A glutamine sat in the middle of a sheet of strands on the target, a YceI family protein from Flavobacteriales, with small and hydrophobic side chains beside it and charged ones farther out. An 88-residue helical minibinder was modelled against this face and then mutated, each mutant being built on the best design so far, the incumbent. All structures and binding effects here came from computation, and none was measured.

Target sequence: MKRLALLLSFVMLAVTSGMAQTKYITRTAEIYFKSNGEIDDGVEATNAQVATILNGANGEVAFQVLIKAFRFKKALMEEHFNENYMESDQFPKATFTGQVEDFEEIELSAAGSYEVVVNGKMTIHGVTNEVSQKGSLEVLEDGSIRMKTHMLIPCADYGIEIPSVVADKIAKEIDVDIDALLKPVS

Starting binder: GALEKLDFIVDSFAPFAKKDPELKKFLKQLREKIKEIKEAGEDSEEGKKIIKEARDIIKEYVKYLKEQNDPANEASPVMLKRLFDIDD

Structure prediction before any mutation:
């Protein structure tokens, strides 16, 4: 009687524990940045080829960015970005690995919006720093997840030097917007 | 399913392969498995066997990446392991 009811409860729990866990992926996440210097029309870029994964089981996040996929309005600035600032032949990618804080509080089964903190390690220009970044996570009605953040990145934190001859044209801190629309895959 | 995850890996990693012979080899192995899975059918018993072979190739490549201990590659093992639930 009570022992049978306890056994049935264990069986029900074991069955539900075998459910597949969802991953969320995209190859087209977008990173937009601009310098906040005096001249800003040539120092902004977009990369819409960013590969991103979110693990729906635990909130682990990773992305990798091909630096040469950033597009600038001015070809000369794009060349300088790759050759002089990022040294993209030597450091072809930027990467992030991290964890959405308190991920268990997010209900992935229903549409909703959440303010989140993502903690992790960012590698740019061969330099790795720990970061803690606020952003948003939205569960869409079709089951997709949209993650967004705005961050301010000091070039010096990643060993990126701005020559003094152009220092008043290119800010030493870069505004970066990240927008990832992630689709479920089982 | 497995084909979508394998395509994601191949397409996401291909841009970094130009000067990386081990990555080129890994991607070639996965492309071959993708073709075999498509011919066998993803849900068939033979397809499931080939998916397991692809997972083993991924596991060995993750092991290689960890042995290189290159911080610039830290995202790669995470992406690969999480897509296929590889522990270690």
């Amino acid at each position: 009687m009570k022992r049978l009811a306890l056994l049935l409860s264990f069986v029900m729990l074991a069955v539900t524990s075998g459910m597949a866990q969802t991953k969320y992926i995209t190859r087209t996440a977008e990173i937009y940045f601009k310098s906040n210097g005096e001249i800003d029309d040539g120092v902004e870029a977009t990369n819409a080829q960013v590969a991103t994964i979110l693990n729906g089981a635990n909130g682990e996040v990773a992305f990798q960015v091909l630096i040469k996929a950033f597009r600038f309005k001015k070809a000369l600035m794009e060349e300088h970005f790759n050759e002089n600032y990022m040294e993209s032949d030597q450091f072809p990618k930027a990467t992030f690995t991290g964890q959405v804080e308190d991920f268990e509080e997010i209900e992935l089964s229903a549409a909703g919006s959440y303010e989140v903190v993502v903690n992790g390690k960012m590698t740019i220009h061969g330099v790795t720093n720990e970061v803690s970044q606020k952003g948003s996570l939205e569960v869409l009605e079709d089951g997709s997840i949209r993650m967004k953040t705005h961050m301010l990145i000091p070039c010096a934190d990643y060993g990126i030097e701005i020559p003094s001859v152009v220092a008043d044209k290119i800010a030493k801190e870069i505004d970066v917007d990240i927008d990832a629309l992630l689709k479920p895959v089982s | 399913g497995a084909l979508e995850k394998l395509d994601f890996i191949v397409d996401s990693f291909a841009p970094f392969a130009k000067k990386d012979p081990e990555l080129k080899k890994f991607l070639k192995q996965l492309r071959e498995k993708i073709k075999e899975i498509k011919e066998a059918g993803e849900d068939s018993e033979e397809g499931k066997k080939i998916i397991k072979e692809a997972r083993d190739i991924i596991k060995e490549y993750v092991k290689y990446l960890k042995e290189q201990n290159d911080p610039a590659n830290e995202a790669s093992p995470v992406m690969l392991k999480r897509l296929f639930d590889i522990d270690d």

At the start, the binder's first helix reached the target's Ile25, Arg27, Leu66 and C-terminal tail. Its fourth helix lay across the target's Ala51, Ile53 and Ala62, and both helices met that central glutamine, Gln64.

The first mutant combined Phe13→Thr and Phe16→Asp and was predicted to bind far worse than the starting design. Phe16 had rested against the target's Gln64, Val65, Leu66 and Lys93, while Phe13 had only grazed Gln64. The mutant could not be placed reliably on the target, and the loss could not be divided between the mutations.

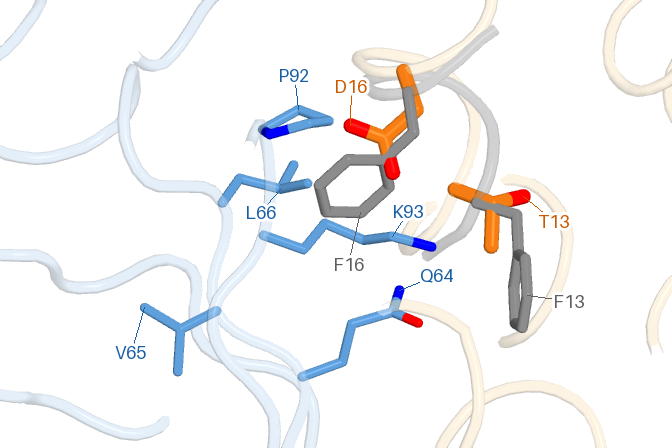
Phe13→Thr and Phe16→Asp near the target's Gln64, Val65, Leu66 and Lys93, with old side chains gray, new ones orange and target residues blue. Each close-up shows one of several predicted models, with close polar atoms joined by dashes; the text follows the consensus of the predictions, so the two can differ.

For Gly1→Phe, the computed result was a loss relative to the incumbent. The glycine had brushed the target's Val185 and Ser186, and the ring only brushed Ser186, finding nowhere to settle. Binder Met79 picked up the target's Ala62 and Phe63, so the contacts did not readily explain the decline.

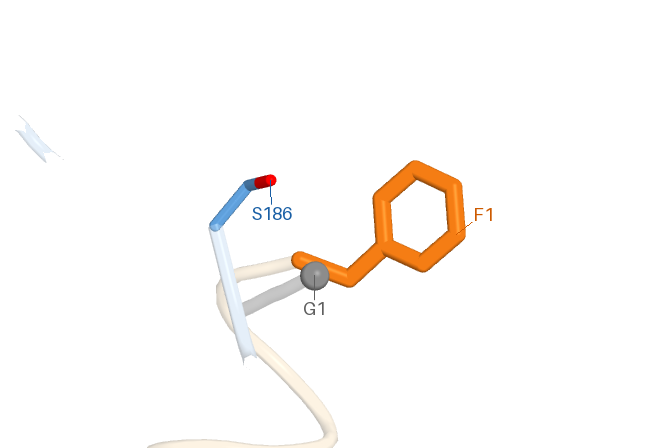
Gly1→Phe beside the target's Ser186.

Ala72→Asn left the binder neither tighter nor looser in the prediction. The alanine, in a loop, had skimmed the target's Lys93, Thr95 and Thr123. Asparagine also came near Phe91 and Gly126, but every touch remained faint, and the alanine stayed.

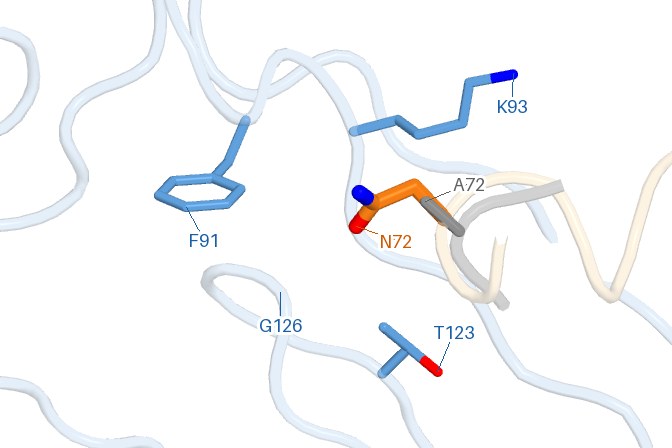
Ala72→Asn with the target's Phe91, Lys93, Thr123 and Gly126.

Under Asp11→Glu and Glu74→Ala together, predicted affinity rose. Glu11 lay against the target's Arg27, as aspartate had. Glu74 had been on the fringe of the target's Thr97 and Lys121, and alanine kept only a light touch on Thr97. Binder Ser76 lost its hydrogen bond to Gln64. A longer acid may reach an arginine more comfortably, but neither mutation was tested alone. Both were carried forward.

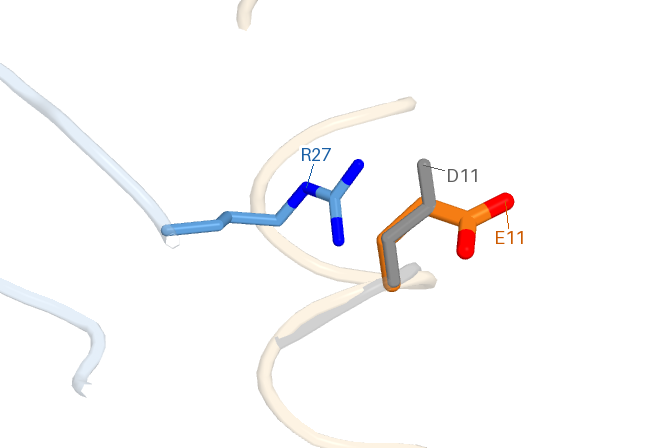
Asp11→Glu next to the target's Arg27.

Next, Ser12→Tyr sharply lowered predicted binding. Serine had made a backbone hydrogen bond with the target's Gln64. Tyrosine spread across Arg27, Ala51, Gln64 and Leu66 and hydrogen-bonded to the backbone of Gln49 and Gln64. Yet binder Phe16 lost the target's Val65, and binder Val78 lost Glu60. The ring may have wedged the surfaces apart, a reminder that added contacts can come at a price.

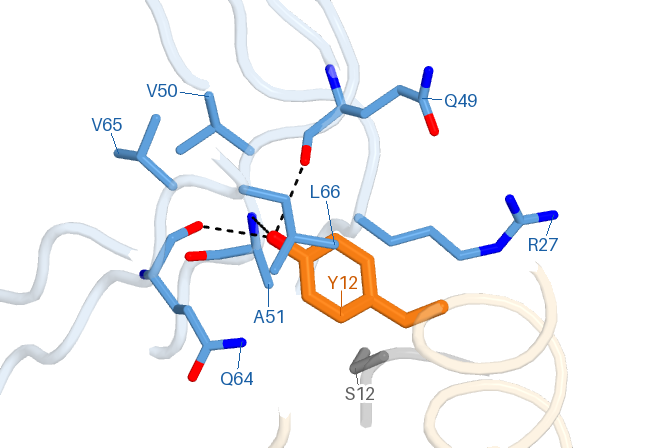
Ser12→Tyr among the target's Arg27, Gln49, Ala51, Gln64 and Leu66.

Phe16→Glu, on its own, strongly disfavored binding in the model. Glutamate kept the target's Leu66 and formed a salt bridge with Lys93, but gave up Gln64 and Val65. Elsewhere, binder Lys19 came close to the like-charged target Lys68, and binder Val78 left Glu60 and Ala62. An exposed ion pair was apparently a poor trade for a broad aromatic face.

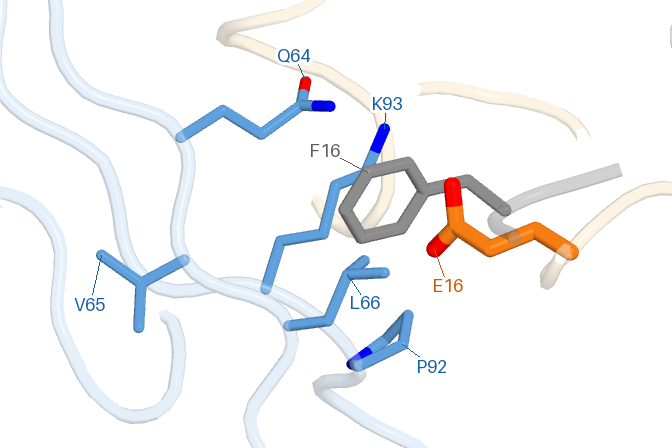
Phe16→Glu facing the target's Gln64, Val65, Leu66 and Lys93.

Versus the incumbent, the pairing of Lys5→Ile and Phe8→Leu was predicted to bind much more weakly. Lys5 had touched the target's Val185 and Ser186 and hydrogen-bonded to the latter's backbone, whereas isoleucine kept only Val185. Phe8 had covered the target's Ile25, Thr26 and Arg27, and leucine missed Thr26. New salt bridges from binder Glu11 to Arg27 and Lys19 to Asp89 did not compensate. Either mutation, or both, could have been responsible.

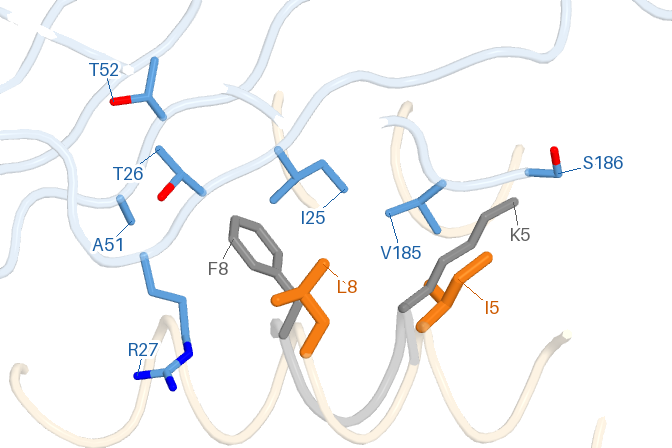
Lys5→Ile and Phe8→Leu with the target's Ile25, Thr26, Arg27, Val185 and Ser186.

With Phe16→Tyr, computed binding came out level with the incumbent. Tyrosine still lay against the target's Gln64, Leu66 and Lys93, trading the Val65 contact for a hydrogen bond to Leu66's backbone. Set beside the acidic replacements, this suggested that the ring was what mattered. Phenylalanine was retained.

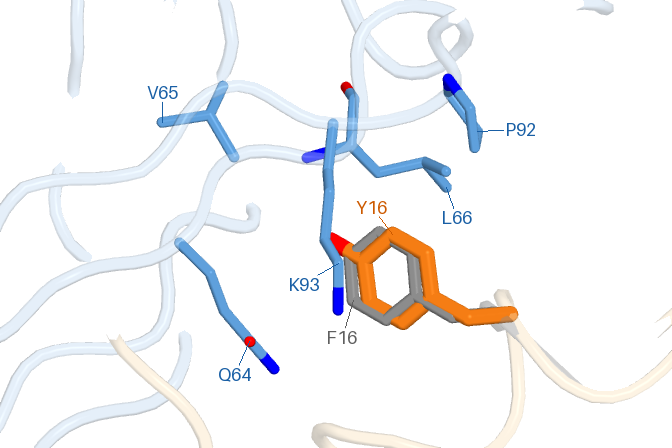
Phe16→Tyr against the target's Gln64, Val65, Leu66 and Lys93.

Ser76→Met made for a tighter binder in the prediction. Having lost its hydrogen bond earlier, the serine hardly reached the target's Gln64 or Lys93. Methionine settled against Gln64, binder Phe13 now leaned on that residue too, and binder Pro71 gained a backbone hydrogen bond to the target's Thr95. The longer side chain probably filled a gap, and it joined the incumbent.

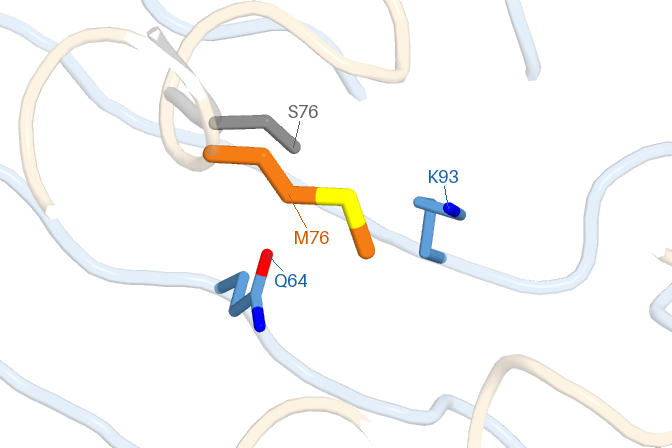
Ser76→Met near the target's Gln64 and Lys93.

Under Ala75→Phe, modelled affinity fell. Alanine had sat against the target's Thr95, while the ring reached over to Ala51, Thr52, Ala62, Phe63 and Gln64. It seemed to crowd its own neighbors in doing so: binder Met76 lost Gln64, Met79 lost Ala51 and Phe16 lost Val65.

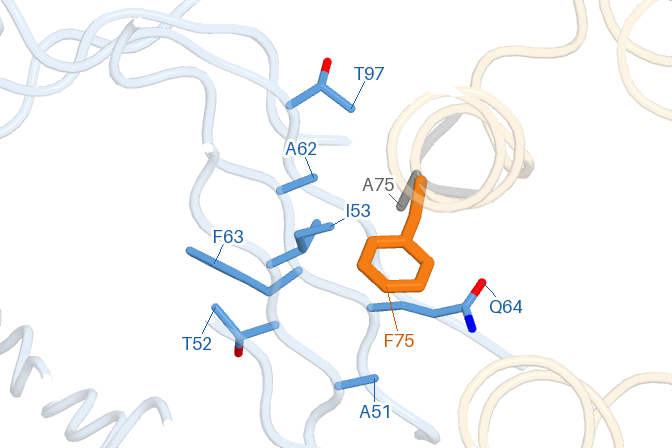
Ala75→Phe over the target's Ala51, Thr52, Ala62, Phe63 and Gln64.

Met79→Ser then cut predicted binding steeply. Methionine had stretched across the target's Ala51, Ile53, Ala62, Phe63 and Gln64, and serine was left with glancing contact at Ile53 and Ala62. A short polar side chain presumably left this largely hydrophobic patch uncovered.

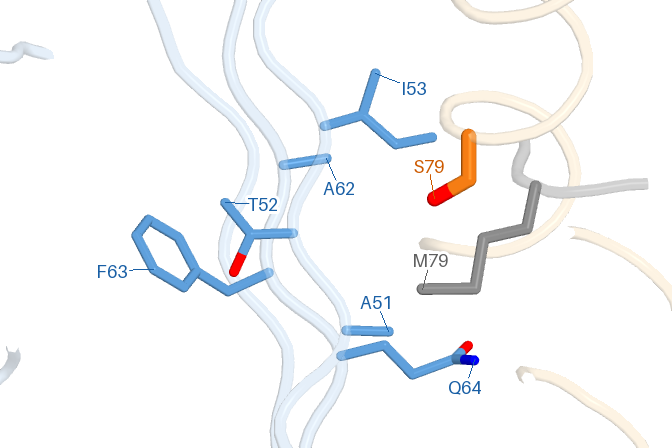
Met79→Ser above the target's Ala51, Ile53, Ala62, Phe63 and Gln64.

Arg82→Thr favored binding in the model. Arginine had formed a salt bridge with the target's Glu60, and threonine instead tucked against Ile53 and Asn55. Although binder Met79 lost Ala62 and Leu83 lost the target's Lys23, a compact, branched side chain may have been worth more here than a flexible, water-exposed charge. Thr82 was carried forward.

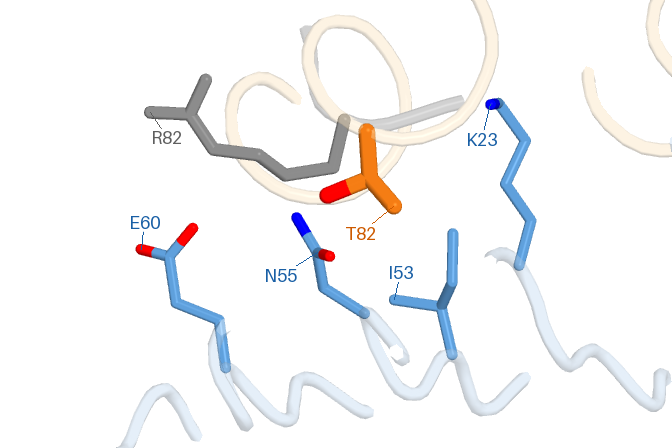
Arg82→Thr with the target's Lys23, Ile53, Asn55 and Glu60.

Against this incumbent, Asn73→Gln was predicted to bind about equally well. Both amides hydrogen-bonded to the target's Lys93, so the loop evidently had room for the extra length. Asparagine remained.

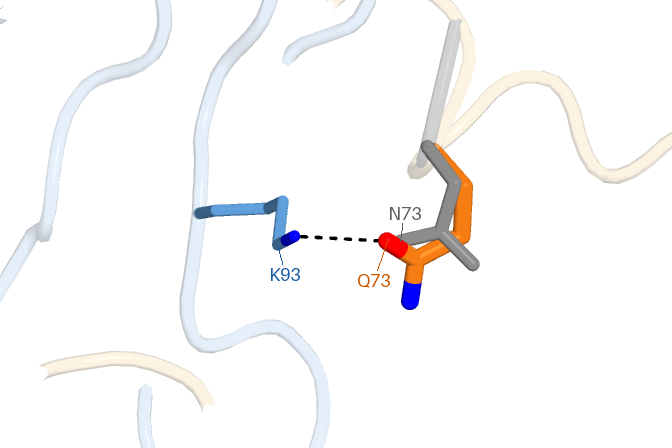
Asn73→Gln beside the target's Lys93.

For Met76→His, the computed result was parity with the incumbent. Histidine preserved the close contact with the target's Gln64 and added a hydrogen bond to it. Reaching the glutamine seemed to count for more than being hydrophobic. Methionine kept its place.

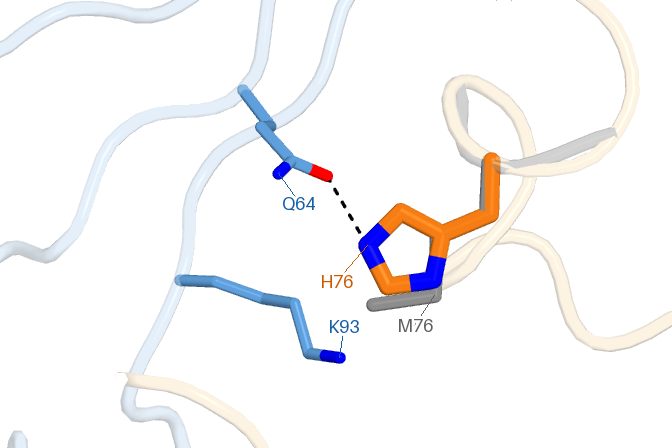
Met76→His near the target's Gln64 and Lys93.

Ile58→Val with Thr82→Ile likely left the binder about as tight as before. Position 58, in the third helix, had no lasting contact with the target either way. Ile82 kept the target's Ile53 and Asn55 and also touched Glu60, consistent with branched shape mattering more than threonine's hydroxyl. Neither mutation was adopted.

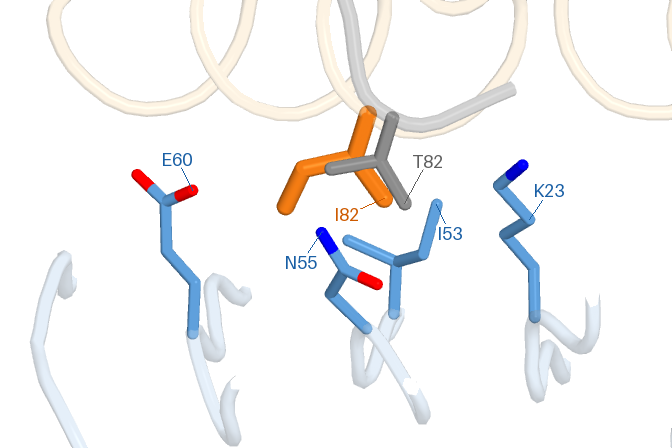
Thr82→Ile with the target's Lys23, Ile53, Asn55 and Glu60.

The best design overall therefore carried Asp11→Glu, Glu74→Ala, Ser76→Met and Arg82→Thr. It was predicted to bind far better than the starting design, with a confidently modelled interface in which Glu11 formed a salt bridge with the target's Arg27.

Final binder: GALEKLDFIVESFAPFAKKDPELKKFLKQLREKIKEIKEAGEDSEEGKKIIKEARDIIKEYVKYLKEQNDPANAAMPVMLKTLFDIDD

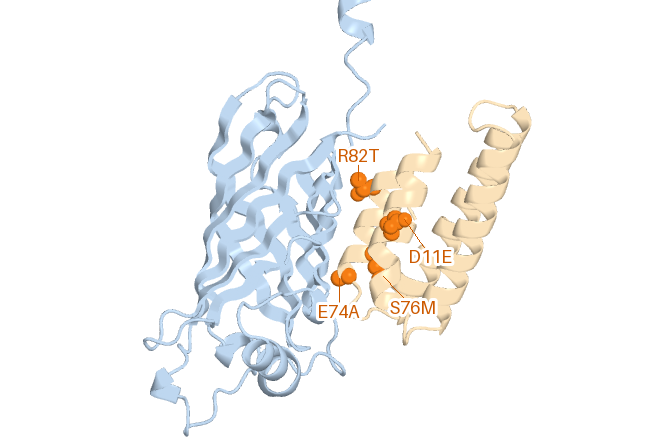
The final complex, with the target pale blue, the binder pale orange and side chains that differ from the start shown as orange spheres.

For this target, the predictions favored an aromatic ring at binder position 16, against Gln64, Leu66 and Lys93, and a long hydrophobic side chain at 79, over Ala51 and Ile53. They favored methionine or histidine at 76 to reach Gln64, a branched residue at 82 beside Ile53 and Asn55, and either amide at 73 for Lys93. Keeping Lys5 by the target's tail and Phe8 over Ile25 to Arg27 was preferred, as was Glu11 with Ala74, though each of those pairs was only tested together. The changes to avoid were an acid at 16, serine at 79, and bulky rings at 1, 12 or 75. Covering the sheet without crowding it generally fared better in the models than simply adding contacts or salt bridges.